Tuning an antibody Fv against an archaeal TfoX N-terminal domain

The most distinctive residue of this site was a lysine on a target helix, which both antibody chains reached at once. The target was a TfoX N-terminal domain-containing protein from Archaea, possibly just one domain of it. All structures and binding effects here were computed and would need experiments to confirm them.

Target sequence: MEWKKALAELVELLAQRMKKVDCQFREMFGYPAYFINGNMFTGVHAEDIFLRLSTSDIQKIMKTHSQVTPFEPMPGRAMSGYVVIPKTVHMNDKAFAEWLGRSIEYVSSLPPKQKKR

Starting Fv: VH: DVQLQESGPSLVKPSQTLSLTCSVTGDSIKNKVWSWIRKFPGNRLEYMGFVYFDGSTYYNPSLKSRISITRDTSKNQYYLDLNSVTTEDTATYYCANGSQEYWGQGTLVTVSA VL: DIVLTQSPATLSVTPGNSVSLSCRASQSVDNYLHWYQQKSHESPRLLIKYISERESGIPSRFSGSGSGTDFTLSINSVETEDFGMYFCQQDVQSPDTFGGGTKLEIK

Modelled complex:
């Protein structure tokens, strides 16, 4: 497994979007990640923005945006409920805001997770 | 079922501020994108702007500093203020969600002395 | 601003015949191209999103195609309820813009 530094422009993009969102930031293995009630929903992993969505919204985003792929932080091992958001989506501020909003709403509906130290 | 409804005056005098309300039912406006669009006489549509899920806004440069879009999530409403109107602002005003799947019925605003 | 040019401005058709409406963008809009119908005294109605994705409840006689800068809305076997205005819209970059519209009318 090869570690890669998180792409600075994506880190800044997400930080700006999360500024007014009631969420918690953590660095996960050197990568920024955002949580609502202990549930991760977005972050930057190397050169990718990842996003957690409901099953139905994953089907919708993959149908609408062909470059959306499953999130595989470990090669060959997809992380259930997560997708990679391509440049054609996150460079479109309105489109990205819509998908971010759906993710926030979905994850806010999930049971809280307790932190373990 | 998401429903949007515009409300506000149908007649505004030149130089005044046009103020409209969009009331949304069937969904929360929090964490979503909401838009204002207008249709001029002669069937020309103009996208006016939108409010982001975090309350920040984007405005069409053609409207520059005249436009303000705000929201009140506790009332599930968002608003349009258009300052210093002229007769050229006479149009039917629509509120719509960000993907424009849902539109209000539209409200005709006439700007006349 | 990205200019969307729709042609023809008016299209006269006998019910039962098929038509194609054109939308040309002044620069690439990727797949961020959408089509709306607006009948007299009604709000716009989303027909097709992202070039070819039919919105829920839209009859299968409506279809969209194209890429880059050239897009087409096709209506197979026009019905009497289809008459009205048709607009294309891009939202690849701000500001969003609409085409000037095509009026579909009975011949």
């Amino acid at each position: 497994m090869e570690w890669k530094k998180a792409l600075a422009e994506l880190v800044e993009l997400l930080a700006q979007r999360m500024k007014k969102v009631d969420c918690q930031f953590r660095e996960m293995f050197g990568y920024p990640a955002y949580f609502i009630n202990g549930n991760m929903f977005t972050g930057v992993h190397a050169e990718d923005i990842f996003l957690r969505l409901s099953t139905s919204d994953i089907q919708k985003i993959m149908k609408t945006h062909s470059q959306v792929t499953p999130f595989e932080p470990m090669p060959g091992r997809a992380m259930s409920g997560y997708v990679v958001i391509p440049k054609t989506v996150h460079m479109n501020d309105k489109a990205f805001a819509e998908w971010l909003g759906r993710s926030i709403e979905y994850v806010s509906s999930l049971p809280p997770k307790q932190k373990k130290r | 079922d998401v429903q949007l409804q515009e409300s506000g005056p149908s007649l505004v005098k030149p130089s005044q501020t046009l103020s409209l309300t969009c009331s949304v039912t069937g969904d929360s406006i929090k964490n979503k994108v909401w838009s204002w669009i207008r249709k001029f006489p002669g069937n020309r549509l103009e996208y006016m702007g939108f409010v982001y899920f975090d309350g920040s806004t984007y405005y069409n440069p053609s409207l520059k500093s005249r436009i303000s879009i705000t929201r009140d999530t506790s009332k599930n409403q968002y608003y349009l203020d258009l300052n210093s109107v002229t007769t050229e602002d006479t149009a039917t005003y629509y509120c719509a969600n960000g993907s424009q799947e849902y539109w209000g019925q539209g409200t005709l605003v006439t700007v006349s002395a | 601003d990205i200019v969307l040019t729709q042609s023809p401005a008016t299209l006269s058709v006998t019910p039962g015949n098929s038509v194609s409406l054109s939308c040309r963008a002044s620069q690439s809009v990727d797949n961020y191209l959408h089509w709306y119908q607006q009948k007299s005294h009604e709000s716009p109605r989303l027909l097709i999103k992202y070039i070819s994705e039919r919105e829920s409840g839209i009859p299968s006689r409506f279809s969209g195609s194209g890429s880059g800068t050239d897009f087409t809305l096709s209506i197979n076997s026009v019905e009497t309820e289809d008459f009205g205005m048709y607009f294309c819209q891009q939202d690849v970059q701000s500001p969003d813009t609409f085409g000037g519209g095509t009026k579909l009318e009975i011949k």

H: and L: mark the heavy and light chains, numbered sequentially, and residues without a prefix are the target's. That lysine, K94, lay against H:V33 and H:F50, hydrogen-bonded to the H:G98 backbone and formed salt bridges with L:D91 and L:D96. Each step was made on the baseline, the best design up to then.

The first step was H:F53L + H:G98E + L:Y32F. H:F53 had rested on R17, V21, A97, L100 and I104, and H:G98 had bonded to K94. L:Y32 had covered H65, N92 and A95 while hydrogen-bonding to the T88 backbone. The variant ranked far worse, with no reliable pose. A smaller hydrophobe, an acid near E98 and a missing hydroxyl were all plausible causes.

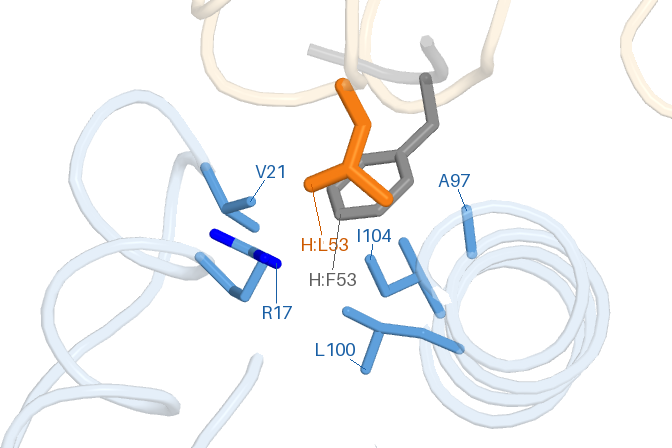
H:F53L beside R17, V21, A97, L100 and I104, with the old side chain gray, the new one orange and target residues blue. In every panel, a dashed line is a polar contact in that particular model; the text follows the consensus of the predictions, so the two can differ.

H:K30Y + H:G98I changed a lysine with no lasting target contact and the glycine next to K94. It underperformed badly in silico and could not be placed confidently. The isoleucine, being at the interface, seemed the likelier culprit.

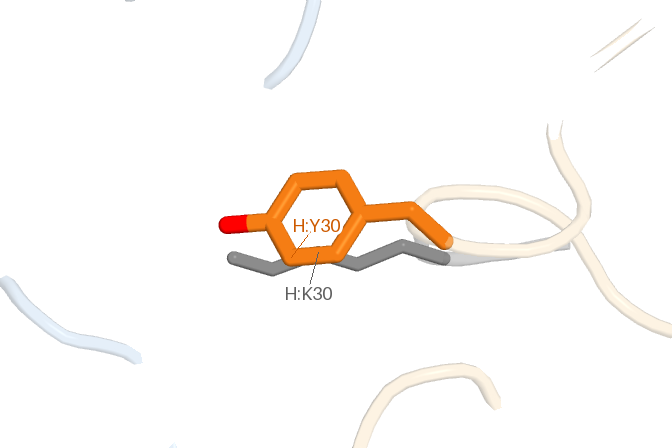
H:K30Y laid onto the baseline pose, with no target residue close enough to draw.

In H:N31S + L:S94T, the asparagine had only grazed G101, R102 and I104, and the serine had no regular partner. This ranked worse. H:S31 brushed G101, R102 and E105, and L:T94 stayed unengaged. H:F53 lost R17 while H:D54 gained K20, shifts that did not clearly explain the drop.

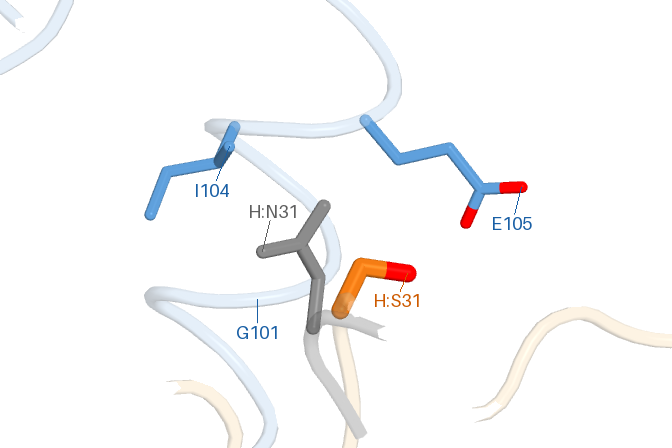
H:N31S near G101, I104 and E105.

H:N31L + H:G98V replaced the same loosely placed asparagine and the glycine bonded to K94. The ranking was about unchanged, so the baseline stayed. H:L31 packed against I104, and H:V98 against K94 in place of the hydrogen bond. H:D54 picked up Q16 and R17, while H:V33 lost E98. Gains and losses may have cancelled, but glycine was evidently not indispensable.

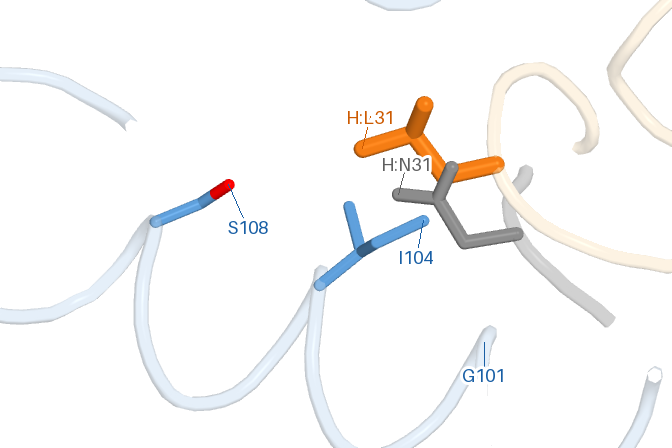
H:N31L with G101, I104 and S108.

Next came H:S99R + L:Y50W, where the serine had skimmed E98 and the tyrosine had lain on T64 and H65. Predicted affinity was essentially the same. H:R99 gained packing, a salt bridge and a backbone hydrogen bond with E98, and L:W50 kept the tyrosine's partners. H:D54 reached K20, but L:E53 lost its hydrogen bond to T64, perhaps offsetting the gains.

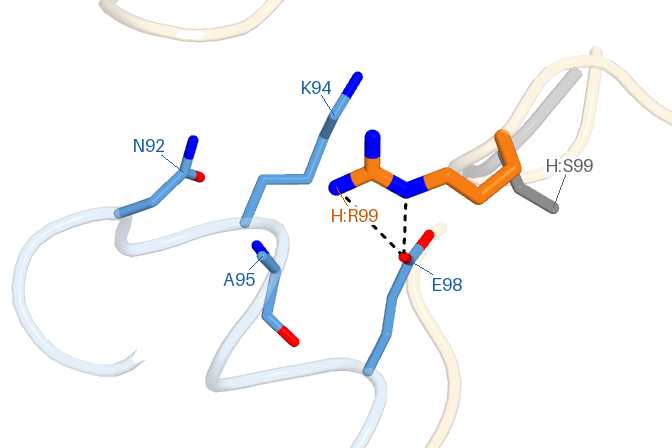
H:S99R with N92, K94, A95 and E98.

H:G98A + L:N31L + L:Y50F altered the glycine at K94, an asparagine bonded to the T64 backbone, and the tyrosine over T64 and H65. It ranked much worse and gave no dependable complex. Since valine had been tolerated at H:98, alanine's bulk was an unconvincing explanation, and the polar groups removed from the light chain may have mattered more.

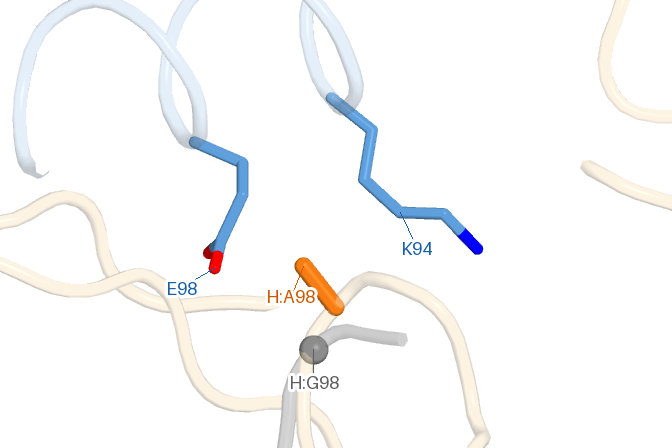
H:G98A next to K94 and E98.

In H:S99D + L:Y32L + L:V92I, the serine and valine had lightly touched E98 and N92 respectively, while the tyrosine had spanned H65, T88, N92 and A95. The set was expected to reduce affinity sharply, and its pose was uncertain. Repulsion from E98 or loss of the aromatic ring could have been responsible.

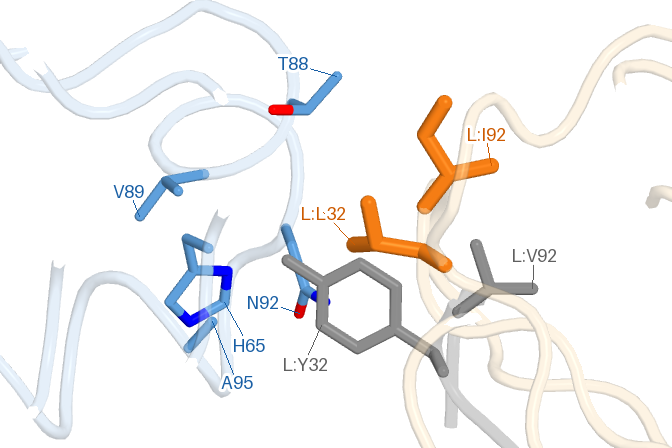
L:Y32L and L:V92I among H65, T88, V89, N92 and A95.

H:N31F + L:D30E changed two marginal contacts, the asparagine near G101, R102 and I104 and an aspartate near T88. The pair outperformed the baseline in silico and was carried forward. H:F31 settled onto G101, I104 and E105, whereas L:E30 remained marginal. The ring probably supplied the gain, since glycine leaves room on a helix for a flat side chain.

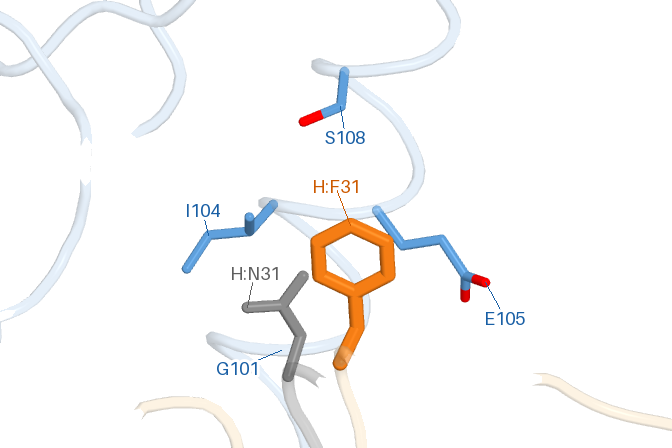
H:N31F with G101, I104, E105 and S108.

H:V33I + L:D96E lengthened the valine lying on K94, A97 and E98 and the aspartate paired with K94. It was expected to enhance affinity and became the baseline. Both residues kept their partners, although packing was lost between H:F31 and G101, L:Y50 and H65, and L:D91 and K94. An extra carbon on each may have improved the fit around the lysine, but the contacts did not establish that.

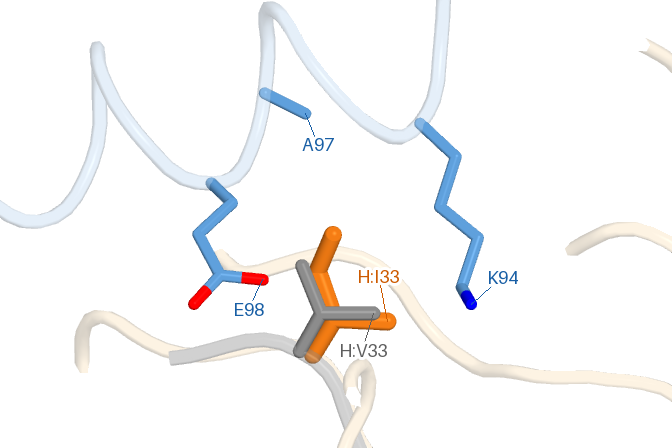
H:V33I with K94, A97 and E98.

H:I33L + H:Y52F then changed the isoleucine on K94, A97 and E98 and a tyrosine on A97. The design ranked worse. H:L33 no longer reached K94, while H:F52 kept A97. New contacts from H:S99 to E98 and L:E96 to K94 did not compensate. The isoleucine's branching or the tyrosine's hydroxyl may have been missed.

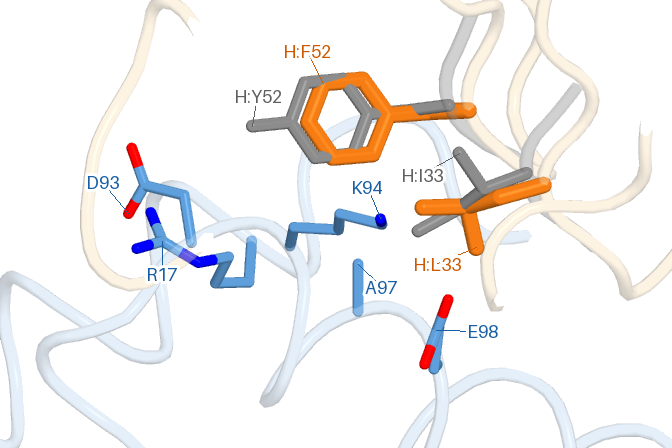
H:I33L and H:Y52F with R17, D93, K94, A97 and E98.

Before H:F53L + L:V92A, the phenylalanine had covered V21, A97, L100, G101 and I104, and the valine had a backbone hydrogen bond to N92. The variant underperformed in silico. H:L53 retained only L100, and L:A92 hardly met N92, though L:E96 gained packing on K94. Leucine was probably too small for this hydrophobic patch.

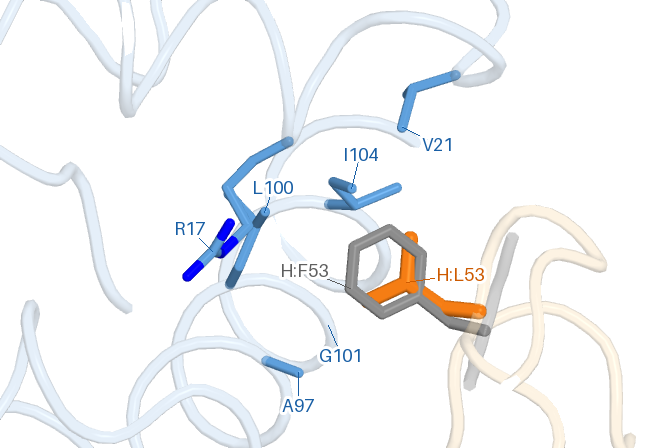
H:F53L with R17, V21, A97, L100, G101 and I104.

H:F31Y + H:S99Y + L:Y32L replaced the ring on I104 and E105, the serine near E98, and the tyrosine at H65, T88, N92 and A95. This was expected to reduce affinity. H:Y31 added G101, and H:Y99 packed on K94 and E98 and bonded to the A95 backbone. However, L:L32 merely brushed N92, L:E53 released T64, and L:V92 lost its bond to N92. The light-chain losses likely outweighed the additions.

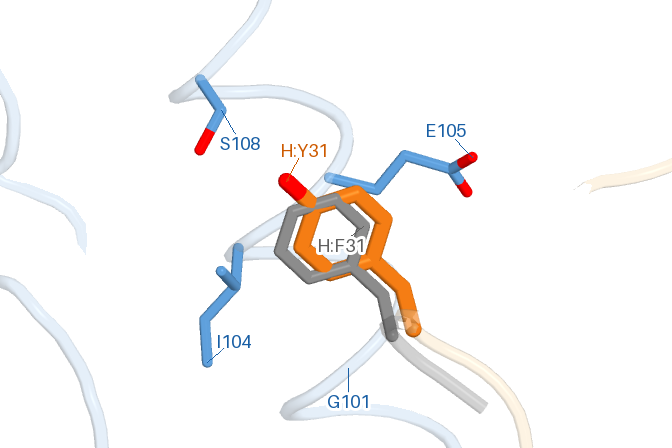
H:F31Y with G101, I104, E105 and S108.

H:D54G + L:Y32I removed an aspartate resting on K20 and that same light-chain tyrosine. It ranked far worse, without a trustworthy pose. Isoleucine could supply neither ring nor hydroxyl, although losing the acid beside K20 may also have contributed.

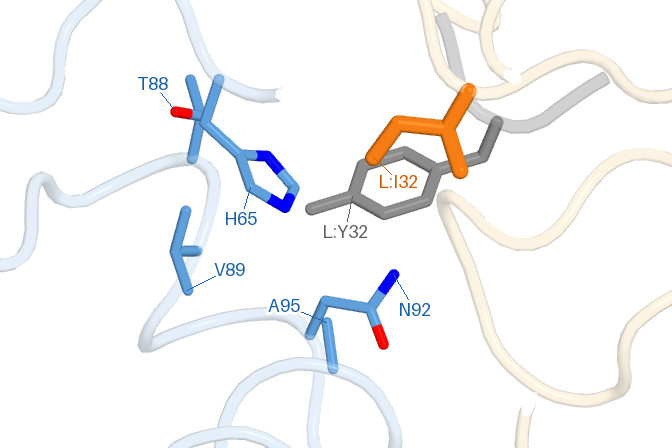
L:Y32I among H65, T88, V89, N92 and A95.

In H:S56D + L:E53V + L:D91S, the serine had grazed R17, and the glutamate had packed on and bonded to T64. The aspartate had paired with K94 and made a backbone hydrogen bond to N92. The combination ranked better and was kept. H:D56 packed on K20 and formed a salt bridge with it, L:V53 met K63, and L:S91 kept the N92 bond. L:Y50 regained H65, and L:E96 packed on K94. The new charge pair plausibly helped, and a single acid apparently sufficed for K94.

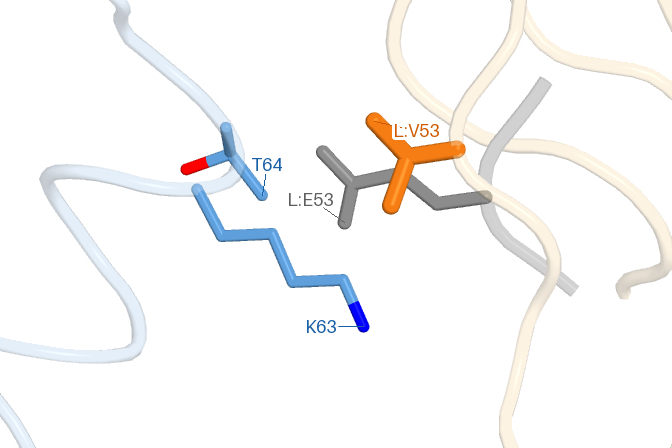
L:E53V with K63 and T64.

H:I33R + L:V53F enlarged the residue on K94, A97 and E98 and the one on K63. It underperformed heavily in silico, with no credible placement. A long positive side chain beside K94 was the more obvious suspect.

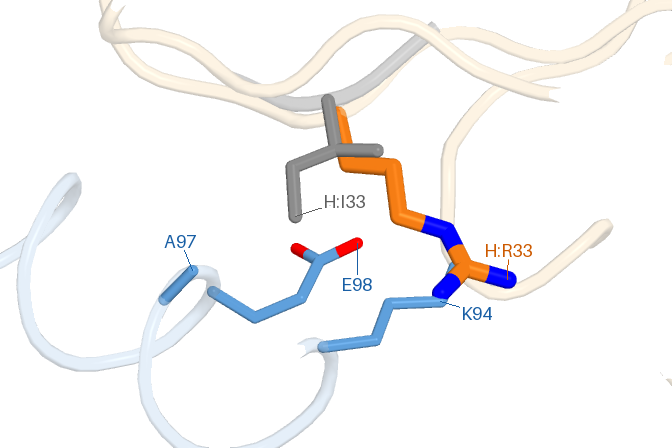
H:I33R laid onto the baseline pose, with K94, A97 and E98.

H:F31Y + H:D54Q changed the ring on I104 and E105 and the acid on K20. The result ranked worse. H:Y31 touched G101 and I104 but not E105, H:Q54 stayed on K20, and H:Y52 lost a hydrogen bond to D93. Neutralizing an acid near a lysine may have cost something, though H:F31Y had now appeared in two poorer designs.

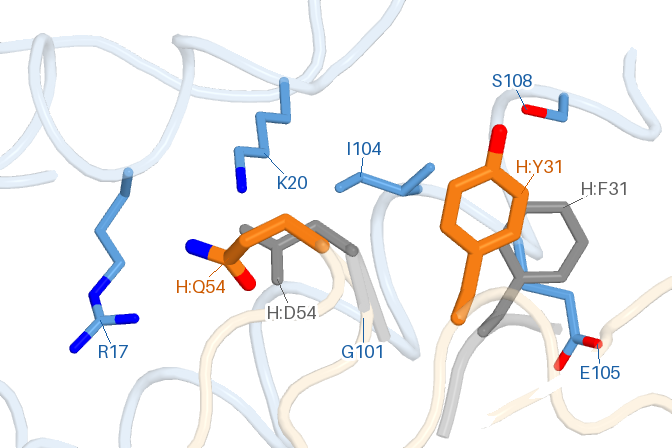
H:F31Y and H:D54Q with R17, K20, G101, I104, E105 and S108.

The best design overall carried H:N31F + H:V33I + H:S56D + L:D30E + L:E53V + L:D91S + L:D96E. It ranked far better than the start and had a confidently predicted interface.

Final Fv: VH: DVQLQESGPSLVKPSQTLSLTCSVTGDSIKFKIWSWIRKFPGNRLEYMGFVYFDGDTYYNPSLKSRISITRDTSKNQYYLDLNSVTTEDTATYYCANGSQEYWGQGTLVTVSA VL: DIVLTQSPATLSVTPGNSVSLSCRASQSVENYLHWYQQKSHESPRLLIKYISVRESGIPSRFSGSGSGTDFTLSINSVETEDFGMYFCQQSVQSPETFGGGTKLEIK

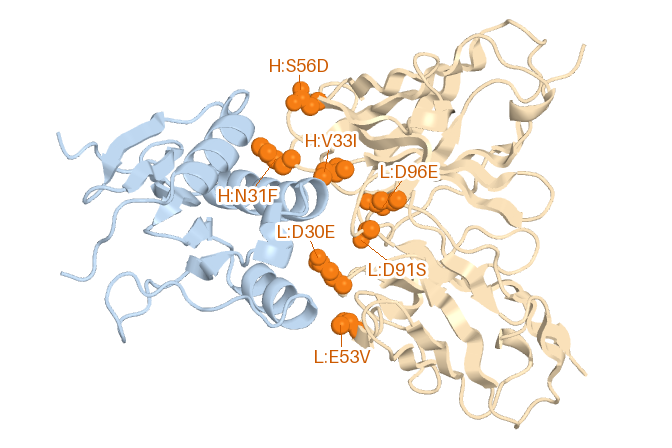
The final complex, with the target pale blue, the binder pale orange and side chains changed from the start as orange spheres.

No replacement was tested alone, so each preference remained an inference. The predictions favored enclosing K94 with branched H:I33, aromatic H:F50 and acidic L:E96, plus hydrogen bonds from H:Y47 and the H:G98 backbone. They favored phenylalanines at H:53 and H:31 over the surface from V21 to I104, and tyrosine at H:52 beside D93 and A97. The best design met K20 with acids at H:54 and H:56, and E105 with H:K32. In the light chain, the predictions favored L:Y32 across H65, T88, N92 and A95, with L:N31 bonding to the T64 backbone and an aromatic at L:50. They argued against replacing L:Y32, shrinking H:F53, putting leucine or arginine at H:33, adding a hydroxyl to H:F31, removing the charge of H:D54, or placing acids at H:98 or H:99 near E98.